User: The target is CRISPR system cascade subunit CasE from Telmatospirillum sp.

Target sequence: MTFLTLAELRGDTRQALDLVRALGRDAGQDGGHRLIWSLFGGDAGARRDFLYRTSPGRRFLIVSARMPAGDPAIWRLQSKPYAPAIVVGQRFGFSLRVNPSMSLSQPARGKSKRLDLFQYHKITSPGAIDPAEREALVLAWLERKLAGLGAALETEMSFLSGLQPIRLRGKERNGRSALLTAADTEGVLSVTAPEVLSAALTAGIGHGKAYGLGLLLLRPLGPPNDARV

Starting minibinder: MSRRPRLIDKELEKAMNSKNSVVNPKNAERFLEKLLDKLEREAEESGDSEDDEEYVEKKFKEYADLFHEFITDYSKFIYLSE

Reply: The structures and binding outcomes here are all predictions, with no measurements behind them.

User: What does F70I do in the binder's third helix?

Reply: The modelled interaction gets much stronger. F70 lies against target G93, F94, E186 and R219, whereas I70 meets target F159 and G187. The compact, branched side chain may fit this surface better than a ring. This becomes the working design.

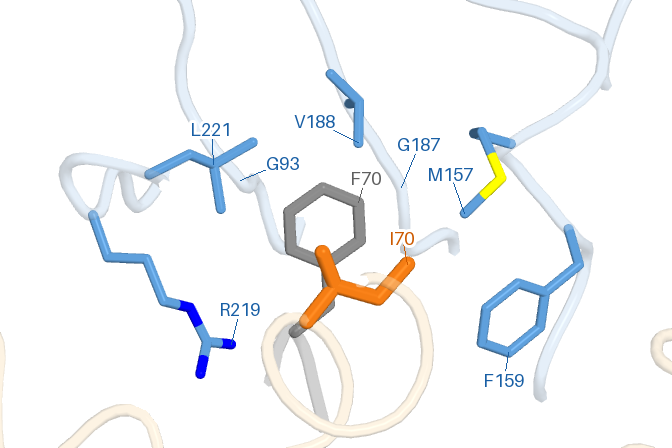
F70I near target F159, G187 and R219, with the old binder overlaid on the new pose; in close-ups, old side chains are gray, new ones orange and target residues blue. Throughout, dashed lines are the polar contacts of just the one model drawn; the text follows the consensus of the predictions, so the two can differ.

User: What about Y74S with I78L, in the fourth helix?

Reply: Together they weaken the modelled interaction, so neither is kept. Serine trades Y74's packing against target R53, S55 and L217 for a hydrogen bond to S55. L78 still touches target L4 and adds L6 and L61, but loses a backbone hydrogen bond to target K80. Either replacement could be responsible.

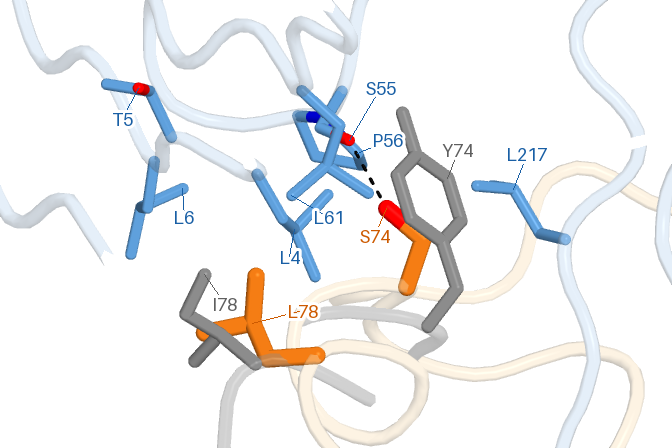
Y74S and I78L beside target L4, L6, S55, L61 and L217.

User: And Y74T alone?

Reply: The modelled interaction is far weaker. Threonine also hydrogen-bonds to target S55 and gives up tyrosine's packing, which suggests that a small polar group cannot stand in for the broad ring. Y74 stays.

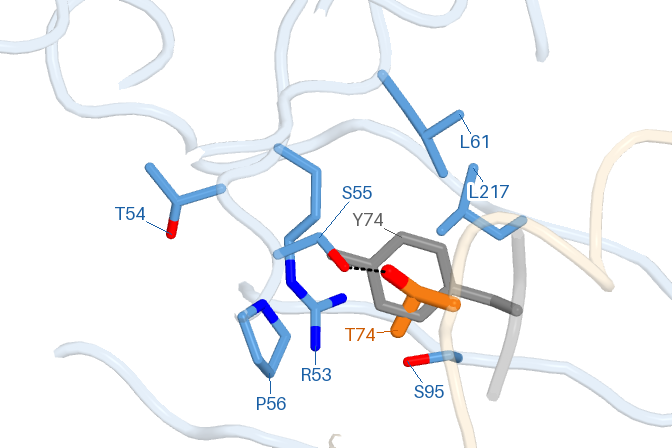
Y74T near target R53, S55 and L217.

User: What happens with K38E in the second helix?

Reply: It greatly weakens the modelled interaction. K38 rests against target E156 and forms a salt bridge with it. Glutamate would put like charges together, a plausible reason why the variant has no reliable placement on the target. The working design keeps K38.

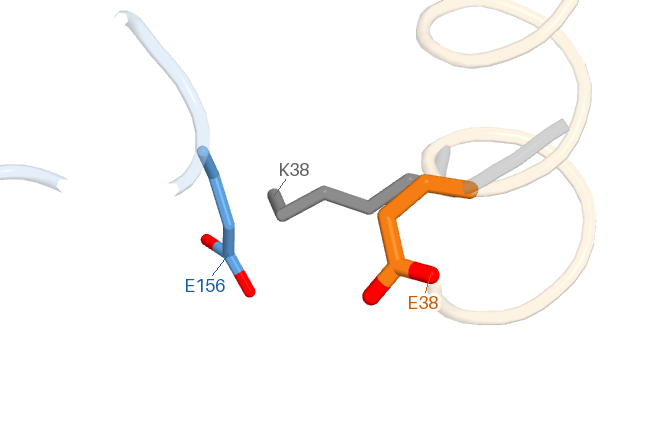
K38E beside target E156, with the variant overlaid on the earlier pose.

User: How does N27V fare, earlier in that helix?

Reply: The modelled interaction gets stronger. N27 hydrogen-bonds to the backbone of target S161, while valine sits against target F159 and S161. Binder I70 also gains contact with target V188. Nonpolar packing seems worth more here than the hydrogen bond, and N27V joins F70I in the working design.

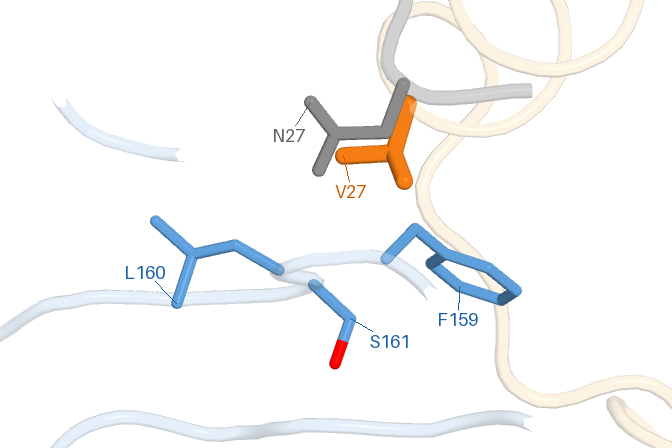
N27V beside target F159, L160 and S161.

User: What does L66E do in the third helix?

Reply: It leaves the modelled interaction much weaker. L66 nestles among target M157, V188 and L221, and with glutamate no dependable pose emerges. Burying a charge in that hydrophobic patch is probably costly, and leucine stays.

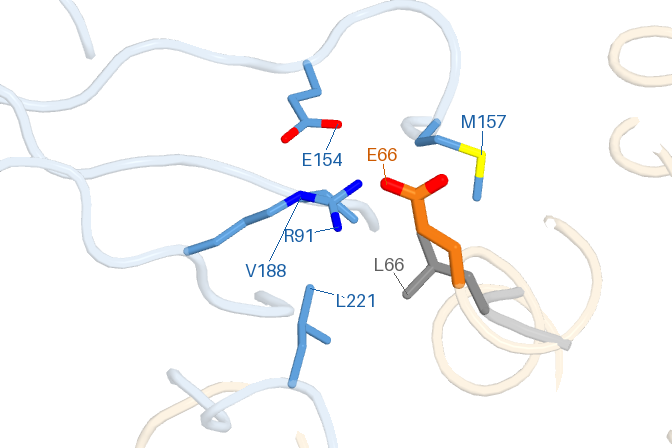
L66E near target M157, V188 and L221, with the variant overlaid on the earlier pose.

User: And K34R in the second helix?

Reply: The modelled interaction weakens sharply. Arginine keeps lysine's salt bridge to target E135 and adds a hydrogen bond to the backbone of target S158, but the binder moves. Salt bridges appear elsewhere, while binder L66 loses target M157, I70 loses target V188, and E69 loses its backbone hydrogen bond to target R219. Those losses may outweigh the gains. The working design is unchanged.

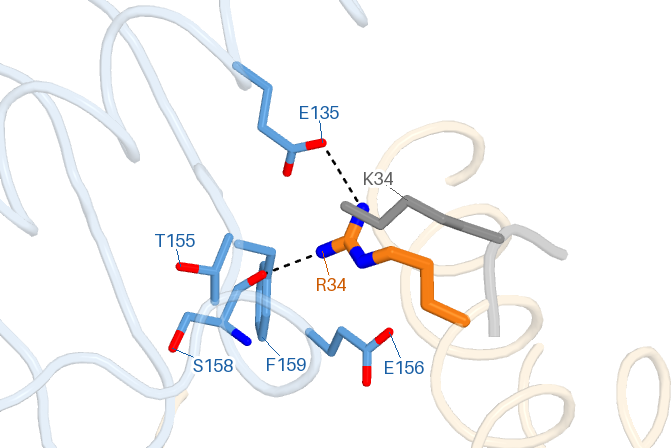
K34R near target E135, E156 and S158.

User: What about F31M together with Y74L?

Reply: The pair makes the modelled interaction far weaker and is dropped. In the working design, F31 in the second helix covers target M157 and F159. Y74 now hydrogen-bonds to the backbone of target G93 and F94, and lies against them, S95 and L217 through R219. With both rings gone, the binding pose is uncertain, and the effects cannot be separated.

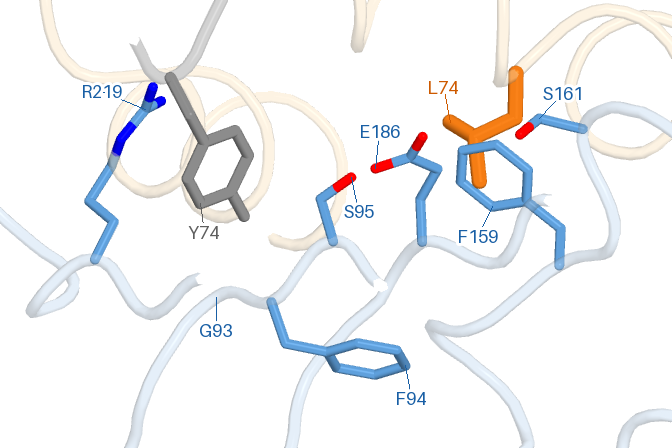
Y74L near target G93, F94, S95 and R219, with the variant overlaid on the earlier pose.

User: How about T72W, in the loop after the third helix?

Reply: A much weaker modelled interaction results. T72 only grazes target R219, and tryptophan finds no lasting partner. Binder I70 loses target E186 and V188, and Y74 loses target L217, so the bulky ring may unsettle its neighbours. Threonine stays.

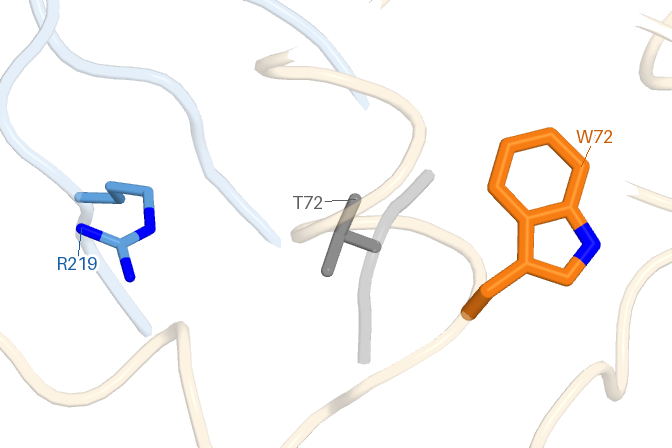
T72W near target R219.

User: What if K34R comes with F77Y in the fourth helix?

Reply: The modelled interaction strengthens, and both enter the working design. R34 holds the salt bridge to target E135 and, unlike lysine, hydrogen-bonds to the backbone of target T155, E156 and S158. Y77 leans on target R219 just as F77 does. Since K34R alone fares much worse, tyrosine evidently matters in this pairing, though its contacts do not show why and it is untested alone.

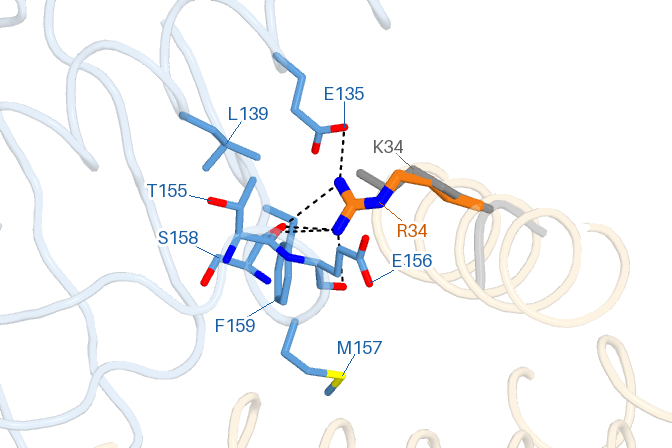
K34R beside target E135, T155, E156 and S158.

User: What do K59R, in the third helix, and Y79F, in the fourth, do?

Reply: They make the modelled interaction weaker. Binder position 59 goes from no stable contact to a salt bridge with target D226. F79 retains tyrosine's contact with target K80 but loses target Q78, and binder Y74 loses target L218. Neither replacement can be singled out, and neither is kept.

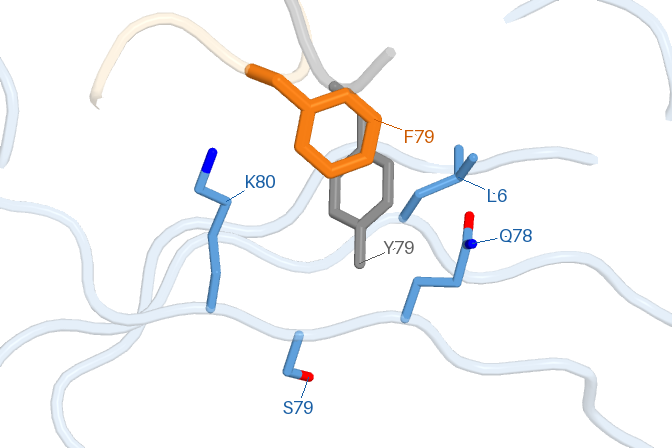
Y79F near target Q78, S79 and K80.

User: And D73F, in the loop before the fourth helix?

Reply: The modelled interaction becomes far weaker. D73 forms a salt bridge with target R59, which phenylalanine cannot do, and the variant cannot be placed with confidence. The charge pair probably helps position this loop, and aspartate stays.

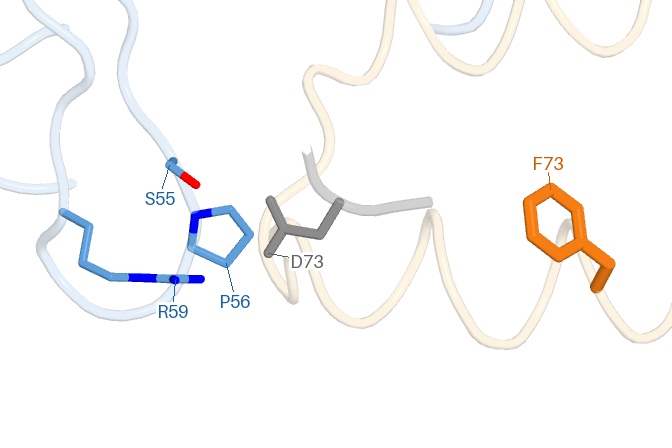
D73F near target S55, P56 and R59, with the variant overlaid on the earlier pose.

User: What does F67W do in the third helix?

Reply: It weakens the modelled interaction. Both rings rest on target F159, but with tryptophan, binder R34 and Y74 lose their hydrogen bonds to the backbone of target T155 and G93, respectively. The larger ring may nudge the binder out of place. F67 is retained.

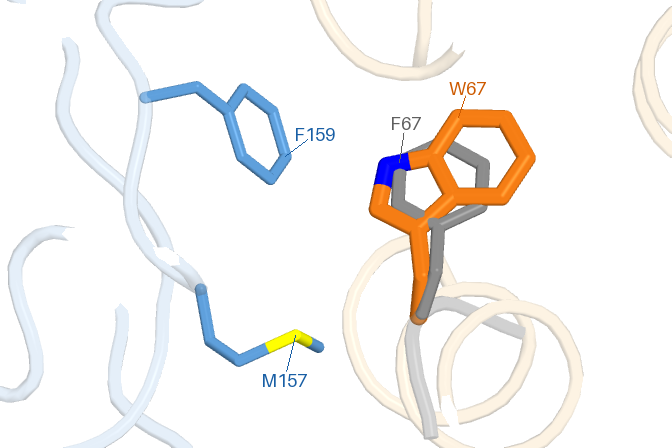
F67W beside target M157 and F159.

User: How does Y74I fare?

Reply: The modelled interaction gets weaker, so Y74 remains. Isoleucine merely brushes target S95, losing tyrosine's hydrogen bonds to the backbone of target G93 and F94 and its broad packing. As with the other replacements here, the side chain seems too short, and being hydrophobic does not make up for it.

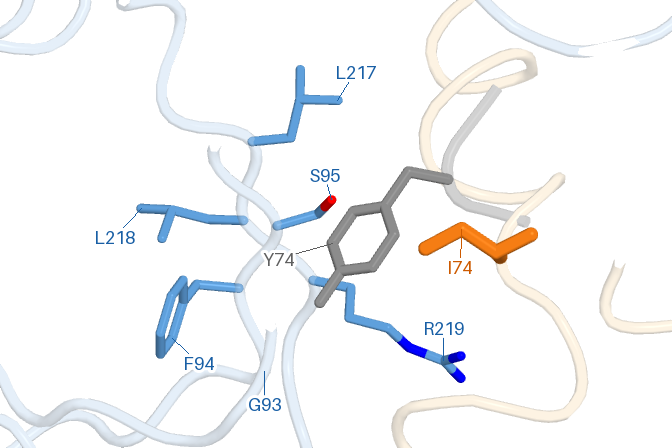
Y74I near target G93, F94, S95 and L217 through R219.

User: And I71S in the third helix?

Reply: The modelled interaction is essentially unchanged. I71 skims target F159 and E186, and serine skims only F159, so this position appears to contribute little. The working design keeps isoleucine.

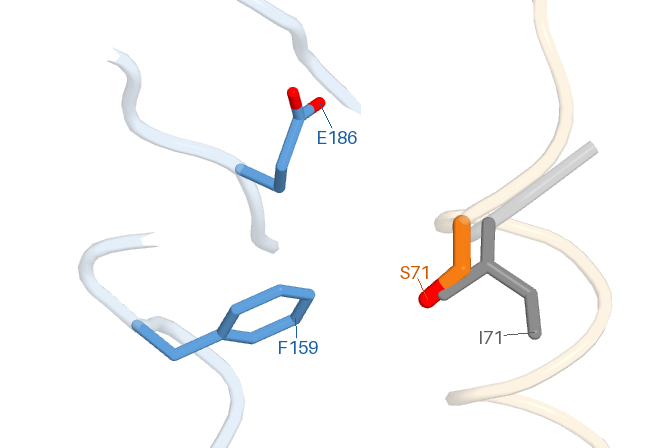
I71S near target F159 and E186.

User: Which design is best overall, and what does this target want?

Reply: The working design with F70I, N27V, K34R and F77Y is best, and its modelled interaction is much stronger than the starting binder's.

Final sequence: MSRRPRLIDKELEKAMNSKNSVVNPKVAERFLERLLDKLEREAEESGDSEDDEEYVEKKFKEYADLFHEIITDYSKYIYLSE

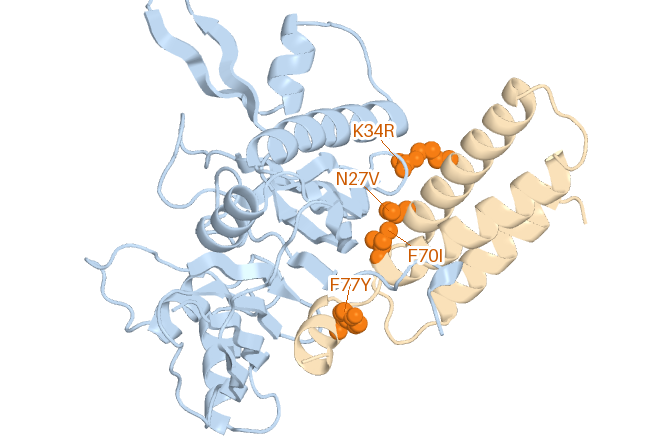
The final complex, with the target pale blue, the binder pale orange and side chains that differ from the start shown as orange spheres.

The predictions favor well-fitted nonpolar side chains over target M157, F159, V188 and L221: valine at binder position 27, leucine at 66, phenylalanine at 67 and isoleucine at 70. Binder F31 also covers this patch, though it is never replaced alone. At binder position 74 they favor tyrosine, whose ring spreads across the target strands while the residue hydrogen-bonds to their backbone.

Around this core, they favor complementary charges, with binder K38 facing target E156 and binder D73 facing target R59. Arginine at binder position 34, facing target E135, helps only alongside Y77. Binder position 71 tolerates serine.

They disfavor a negative charge at binder positions 38 or 66, phenylalanine at 73, tryptophan at 67 or 72, and smaller side chains at 74, even ones that offer a new hydrogen bond.